Designing a nanobody against a DUF4325 protein

The surface this nanobody covers is a patch of helices and adjoining loops on a DUF4325 domain-containing protein from Bacteroidota. Leucine, isoleucine and phenylalanine side chains lie there alongside polar and charged ones.

The target sequence is: MTKLDNAVVEAKIIKAVDEIKNKLKIDAVVVNIEFCPGKFISSQILVTLMGRIADSLEVNIPENCYIFHDKKTLKQLTIKEAAQKLIKEAQNEK

The starting nanobody is: QVQLVESGGGLAQAGGSLRLSCAASGRGENILILAWFRQPPGKEREFVAAGDTSMTITYYADSVKGRFTISRDNAKNTVYLQMNSLKPEDTAVYYCAALTISESDRSPLDLYWGQGTQVTVSS

Modelled complex:
Amino acid sequence: MTKLDNAVVEAKIIKAVDEIKNKLKIDAVVVNIEFCPGKFISSQILVTLMGRIADSLEVNIPENCYIFHDKKTLKQLTIKEAAQKLIKEAQNEK
Amino acid sequence: QVQLVESGGGLAQAGGSLRLSCAASGRGENILILAWFRQPPGKEREFVAAGDTSMTITYYADSVKGRFTISRDNAKNTVYLQMNSLKPEDTAVYYCAALTISESDRSPLDLYWGQGTQVTVSS
Repeated sequence: MTKLDNAVVEAKIIKAVDEIKNKLKIDAVVVNIEFCPGKFISSQILVTLMGRIADSLEVNIPENCYIFHDKKTLKQLTIKEAAQKLIKEAQNEK
Repeated sequence: QVQLVESGGGLAQAGGSLRLSCAASGRGENILILAWFRQPPGKEREFVAAGDTSMTITYYADSVKGRFTISRDNAKNTVYLQMNSLKPEDTAVYYCAALTISESDRSPLDLYWGQGTQVTVSS
């Protein structure tokens, strides 16, 4: 496993979130790296998506890690920030 | 597969109320979101309301916000749409929908539909 690239991780997160938006036909919402998934999608759903994203990237994320919020500030993270957190937490797990 | 059965549609007068029900059942699939859509006469199907399975976060179309409420009875695996302050513009076939994860993680998320229930609001 080589190191994870921010753009690749961002694209995987965008794809997963965008699929939900498209299935619900919410055309006015743009899912880009500044979008905050946790403001619109429950943590129950996002945990499921996180697992699918991790599998597609062939990495493991610690079970107590949730990439869509910051535990210290309680801020819902943008996709850009979630990707950075995923890369930090998931590196070289196996 | 997920099976969805709507009920509770009918005729109402403007200003009245109706409550729609959707019984959801499924074998081996995870439901992520339960939703209501509607198709007004001569128009495309449009989004009405949605929520996750715990109804912790809910979403409403602007045209129904404040008048309609989506909810769920955990014991019965039934989702409801309470429609208050009905308007003639709410006349449509209402569809229950479920967004699910399929058994294959390579497959896209799937959206399953009920048969629809007619709501008619007279002025």

All structures and binding effects described here are predicted by computation, and none has been measured. Residues are numbered sequentially along each chain, without an antibody numbering scheme.

At the outset, the binder's CDR1 loop meets target Leu24 and Ile45, CDR2 lies over Phe40 and Ser42, and CDR3 reaches from Glu19 and Lys23 across to Arg52. Each variant is made from the best design so far, called the parent, and compared with it.

What does S107W+L111M do? In CDR3, the backbone of Ser107 hydrogen bonds to target Arg52, while Leu111 rests against target Lys23. The variant ranks better and becomes the parent. Trp107 now lies against Arg52, and Met111 keeps the Lys23 contact. Binder Arg106 gains a contact with target Gly51 and a backbone hydrogen bond to Arg52, and binder Asp105 no longer sits near the like charge of target Asp55. An aromatic face on arginine and less repulsion could both help, though neither substitution can be credited alone.

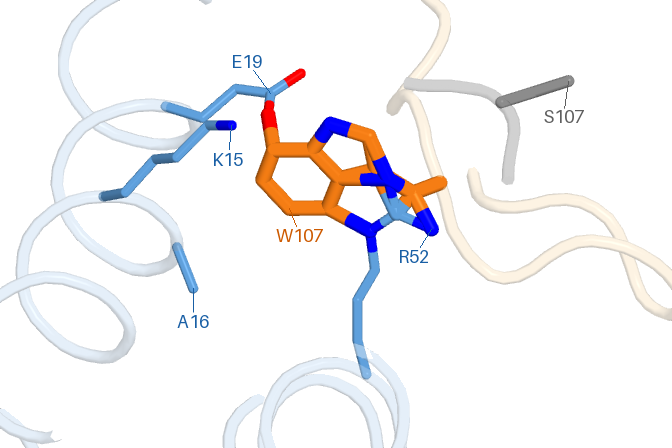
S107W is shown near target Glu19 and Arg52, with the old binder laid onto the new pose, the old side chain gray, the new one orange and target residues blue. In every panel, a dashed line is a polar contact in that particular model; the discussion ignores those that don't recur across predictions.

How does G28T+W107S fare? Gly28 in CDR1 has no lasting contact with the target, and Trp107 leans on target Arg52. The predicted effect is strongly negative, and the binder cannot be placed reliably. Losing the indole ring may contribute, as may restricting a flexible glycine position.

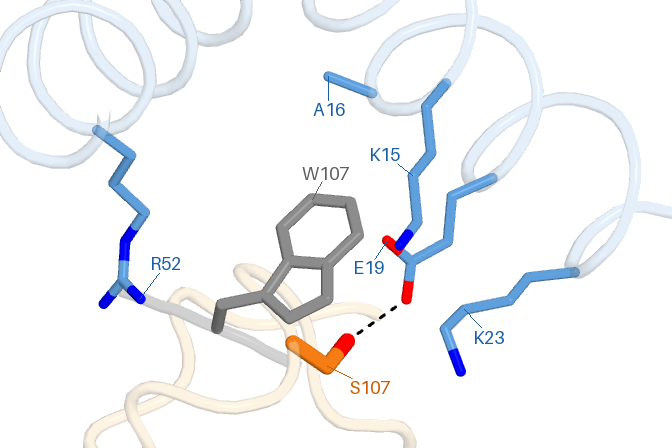
W107S is shown with target Glu19, Lys23 and Arg52.

What if the same reversion comes as W107S+P108Y? Besides removing the tryptophan from target Arg52, this replaces a CDR3 proline that only grazes target Glu19 and Arg52. The variant ranks worse, with an uncertain binding geometry. A ring at the neighboring position apparently does not make up for the tryptophan, although the tyrosine may carry its own cost.

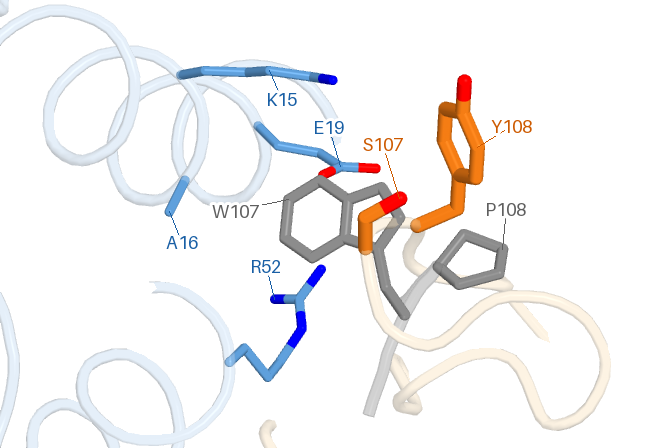
W107S+P108Y is shown beside target Glu19 and Arg52.

What follows from making CDR3 more hydrophobic with R106L+L109F? Arg106 touches target Gly51 and Arg52, with a backbone hydrogen bond to the latter. Leu109 touches target Glu19, and its backbone bonds to Glu19 and Lys23. The pair is predicted to destabilize the complex greatly, and no dependable arrangement emerges. Two greasier or bulkier side chains may be a poor match for this charged region.

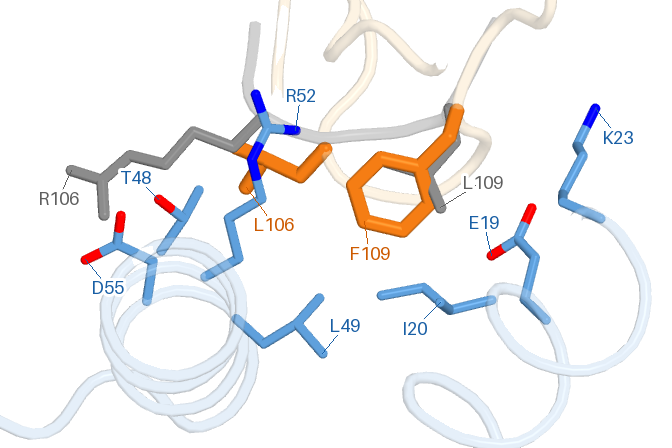
R106L+L109F is shown among target Glu19, Ile20, Lys23, Arg52 and Asp55.

How does CDR2 respond to Y59R? Tyr59 lies against target Ile26 and Phe40 and hydrogen bonds to the Phe40 backbone. This single substitution ranks far worse. Its contacts cannot be read with confidence, but a flexible, charged side chain probably covers these nonpolar residues less well than a ring does.

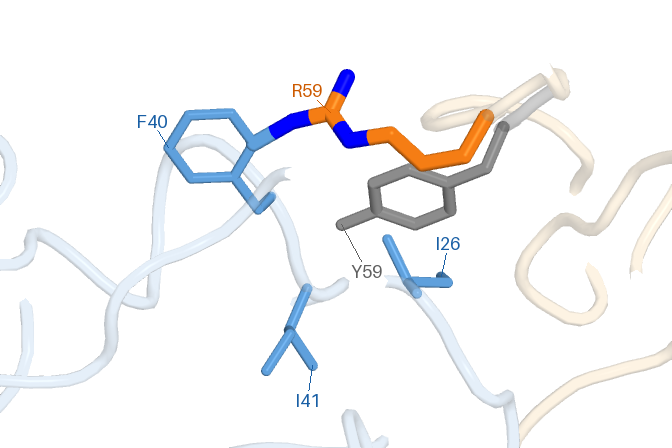
Y59R is shown with target Ile26, Phe40 and Ile41.

What about S54A, at a CDR2 serine that makes no consistent target contact? The ranking is essentially unchanged, and the parent stays. Alanine finds no steady partner either, suggesting that the hydroxyl contributes little in this parent.

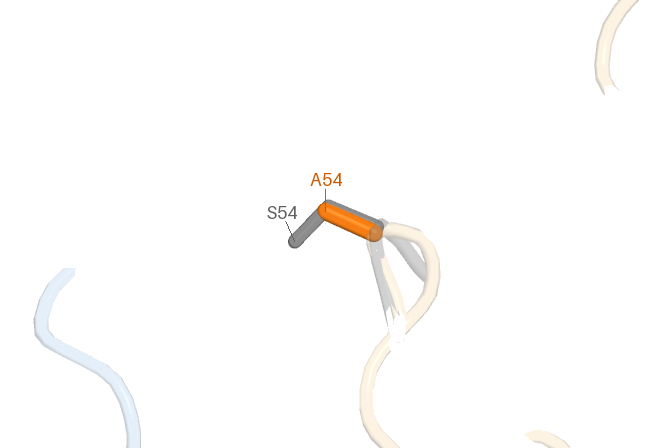
S54A is shown with no target residue near enough to draw.

What happens when D52R+D105G replaces two binder aspartates? Asp52 in CDR2 touches and hydrogen bonds to target Ser42, whereas Asp105 in CDR3 has no regular partner. The variant ranks far worse, and its placement is unresolved. A long, positive arginine may not fit where a short carboxylate accepts a hydrogen bond, though glycine could also loosen CDR3.

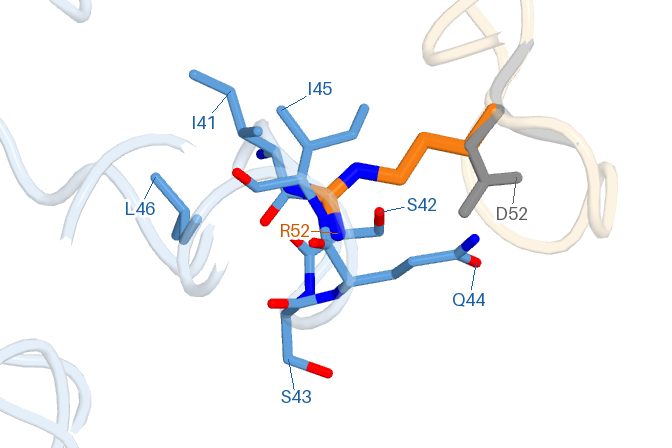
D52R is shown near target Ser42, Gln44 and Ile45, with the variant laid onto the parent's pose.

What does an aromatic ring do in CDR1, as in L32F? The parent's Leu32 sits against target Ile45. The predicted effect is negative, with no trustworthy picture of the complex. The rigid ring may fit less easily beside this helix.

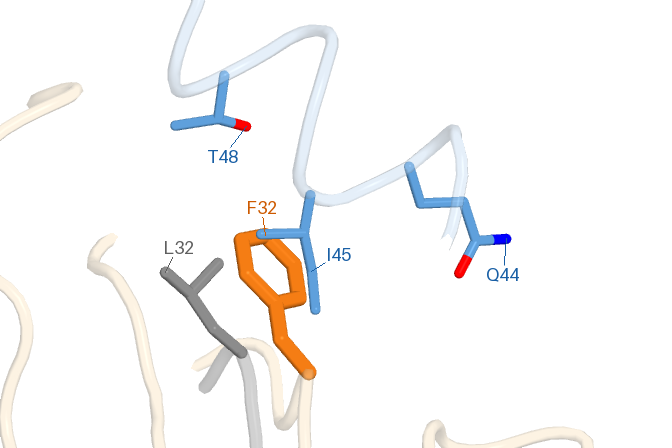
L32F is shown beside target Gln44, Ile45 and Thr48.

How does T53A+L109I compare? Thr53 in CDR2 just brushes target Gln44, while Leu109 contacts target Glu19 and bonds through its backbone to Glu19 and Lys23. The variant ranks worse, and its contacts are uncertain. Isoleucine branches next to the backbone and might disturb those bonds, but the loss of threonine could matter too.

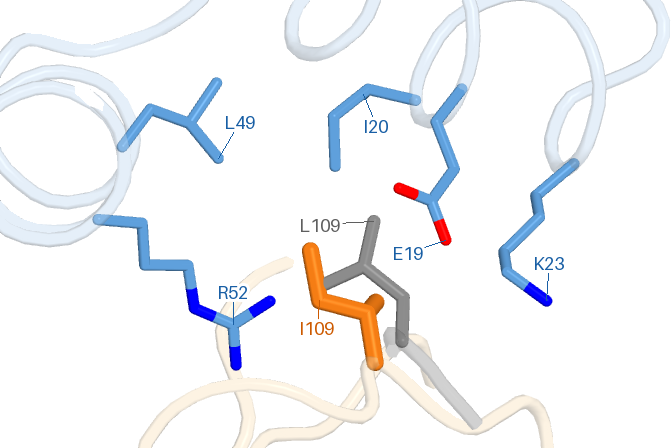
L109I is shown with target Glu19, Ile20, Lys23 and Arg52.

And L32I, which changes the shape but keeps the size of the leucine touching target Ile45? It is predicted to destabilize the complex, and the binder has no well-defined position. Since phenylalanine and isoleucine both fall short, this site seems to depend on leucine's shape as well as its hydrophobicity.

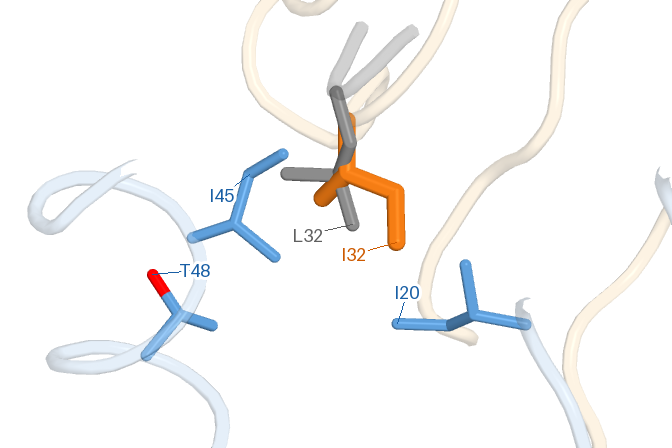
L32I is shown near target Ile20, Ile45 and Thr48.

What comes of I57W in CDR2, where isoleucine contacts target Phe40, Ile41 and Ser42? The substitution is predicted to stabilize the complex greatly, and this variant becomes the parent. Trp57 spreads over target Ile41, Ser42 and Ile45 and hydrogen bonds to the Phe40 backbone. Binder Tyr59 gives up its own bond to that backbone, and binder Asp52 loses its close fit to Ser42 while keeping the hydrogen bond. In the framework, Phe37 gains contact with target Lys25, and Phe47 with target Leu24. Tryptophan probably suits the site because it combines a broad nonpolar face with a hydrogen bond donor.

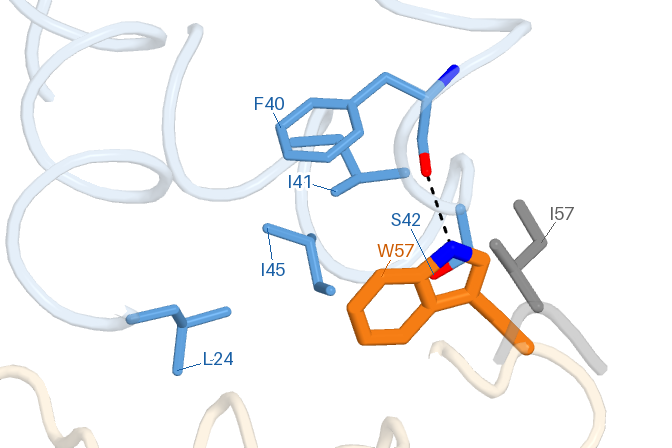
I57W is shown among target Phe40, Ile41, Ser42 and Ile45.

Where does A35D+D52H lead? Ala35 in CDR1 lightly touches target Leu24, and Asp52 bonds to target Ser42 and now lies against Ile45. The predicted effect is strongly negative, leaving no reliable structure. Burying a charge beside leucine could be costly, and so could disturbing the Ser42 bond.

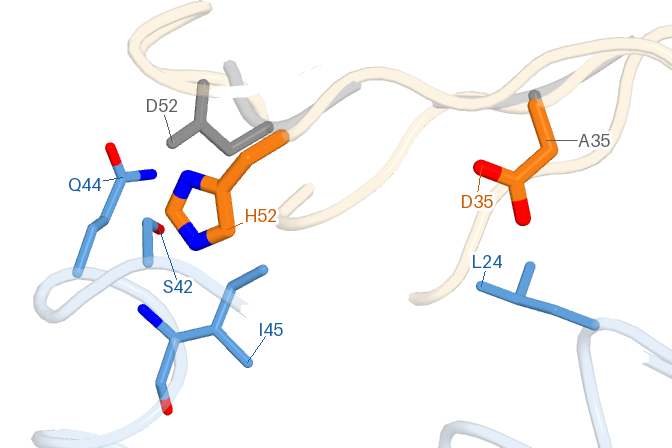
A35D+D52H is shown near target Leu24, Ser42 and Ile45, with the variant laid onto the parent's pose.

What does Y59R+W107G do in this parent? Tyr59 now contacts target Ile26, and Trp107 still covers target Arg52. The variant ranks far worse. Arg59 hydrogen bonds to the backbone of target Phe40, and the Gly107 backbone bonds to Arg52, but both ring contacts are gone, and binder Phe47 loses target Leu24 and Ile26. The new hydrogen bonds apparently do not repay the lost nonpolar contact.

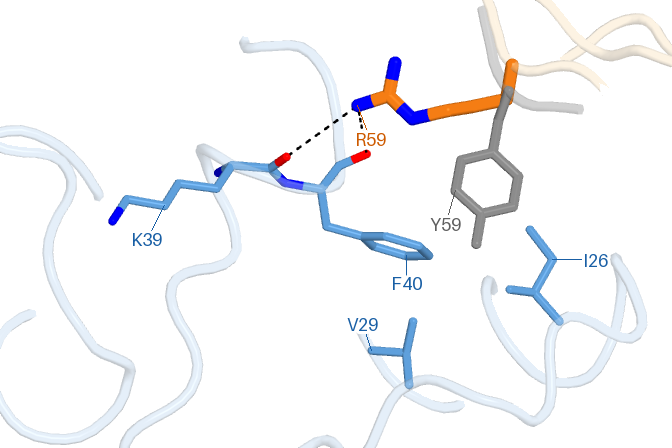
Y59R is shown with target Ile26, Val29, Lys39 and Phe40.

How about W57Y+Y59L? Trp57 bonds to the target's Phe40 backbone and covers Ile41, Ser42 and Ile45, while Tyr59 meets target Ile26. A large destabilization is predicted, and the binding mode is unclear. These smaller side chains may leave the patch underfilled, and a tyrosine hydroxyl may not reproduce the geometry of tryptophan's hydrogen bond.

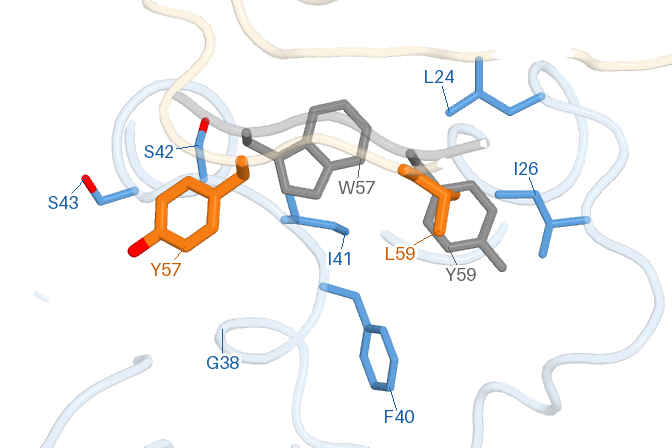
W57Y+Y59L is shown beside target Ile26, Phe40, Ile41 and Ser42.

What is the effect of L32I+L99F? In this parent, Leu32 touches target Thr48, and Leu99 in CDR3 touches target Ile20 and Lys23. The pair ranks far worse. Ile32 retains Thr48, while Phe99 meets target Lys23 and Leu24. Binder Ile33 shifts from target Leu24 to Ile20, and framework Phe37 and Phe47 lose target Lys25 and Ile26, respectively. The larger ring may displace its neighbors, although L32I was already unfavorable alone in an earlier parent.

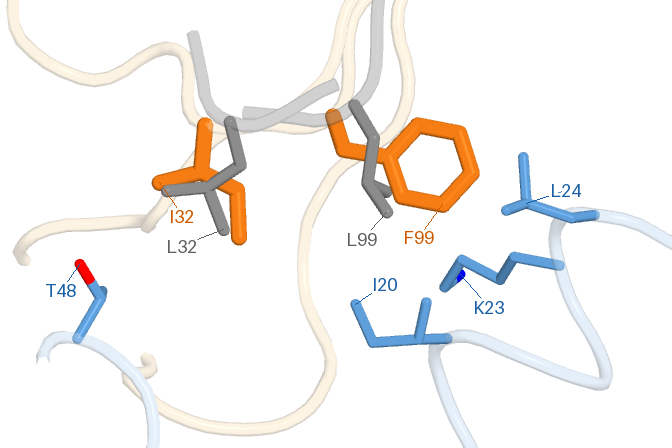
L32I+L99F is shown with target Ile20, Lys23, Leu24 and Thr48.

What does S102D+P108S bring to CDR3? Ser102 has no persistent target contact, and Pro108 only skims target Glu19 and Arg52. The predicted effect is positive, and both substitutions pass into the new parent. Asp102 has no steady partner either, and Ser108 just grazes Arg52. Elsewhere, binder Trp107 gains target Gly51 and Asp55, binder Ala50 reaches target Leu24, and binder Leu109 loses its backbone bond to target Glu19. The substituted residues' own contacts do not explain the gain, which may come from the loop settling differently.

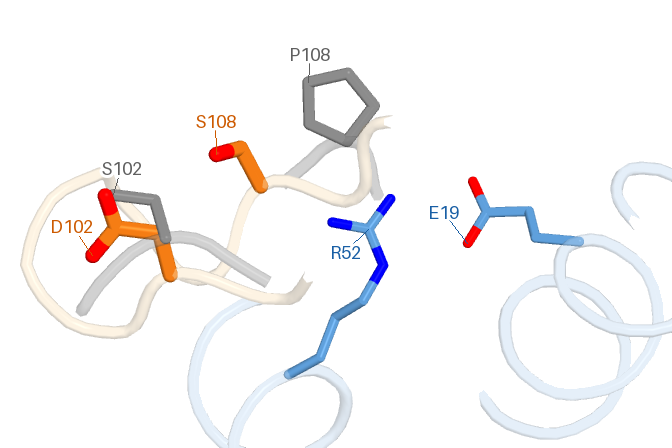
S102D+P108S is shown near target Glu19 and Arg52.

What does S54P do, now that binder Ser54 hydrogen bonds to target Gln44? The predicted effect is about neutral, so the parent is kept. Proline rests against Gln44 in place of the bond. Together with the alanine result, this suggests a tolerant position.

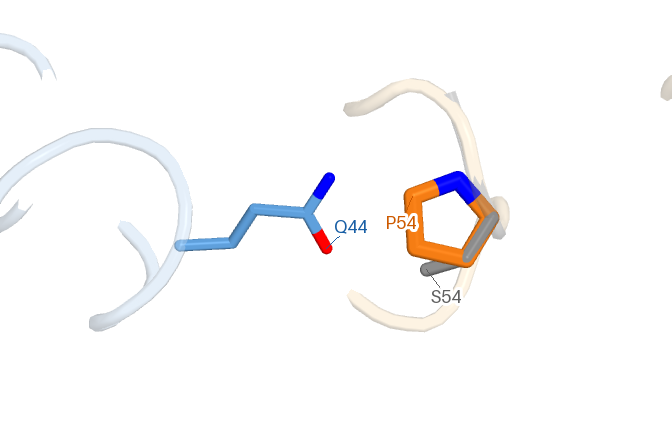
S54P is shown beside target Gln44.

The best design overall carries I57W+S102D+S107W+P108S+L111M. It ranks far better than the starting nanobody, and its interface is predicted with confidence.

Its sequence is: QVQLVESGGGLAQAGGSLRLSCAASGRGENILILAWFRQPPGKEREFVAAGDTSMTWTYYADSVKGRFTISRDNAKNTVYLQMNSLKPEDTAVYYCAALTIDESDRWSLDMYWGQGTQVTVSS

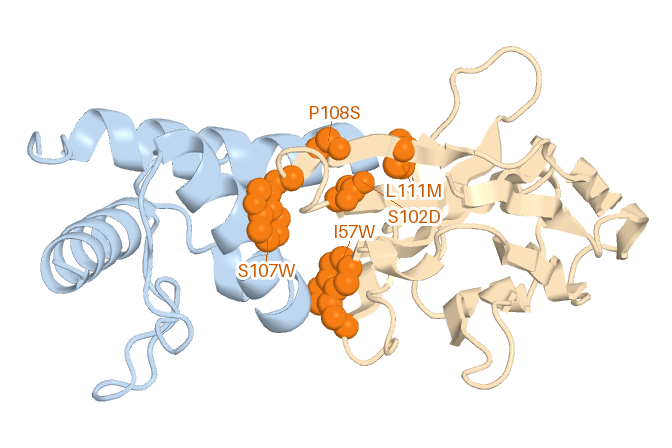
The whole final complex is shown with the target pale blue, the binder pale orange and the side chains that differ from the start as orange spheres.

What, then, does this target want from a binder? The predictions most clearly favor tryptophan at binder position 57, covering target Ile41, Ser42 and Ile45 while bonding to the Phe40 backbone. Single substitutions also support tyrosine at 59, against target Ile26 and Phe40, and leucine at 32, against target Ile45 and Thr48. Binder Ile33, Phe37, Phe47 and Ala50 form a nonpolar surround for target Leu24 in the model, though none is varied.

Other preferences rest on paired substitutions and are less certain. The predictions favor tryptophan at binder position 107, over target Gly51, Arg52 and Asp55, in a loop that also carries Asp102, Ser108 and Met111. They favor keeping the short Asp52 for target Ser42, the positive Arg106, which ends in a salt bridge with target Asp55, and leucines at 99 and 109 along the target helix bearing Glu19 and Lys23. Binder position 54 accepts both alanine and proline.

The changes to avoid, by the same predictions, are shrinking the interface aromatics, placing charge beside target Leu24 or Ile26, and exchanging the binder's leucines at 32, 99 and 109 for bulkier or differently branched side chains.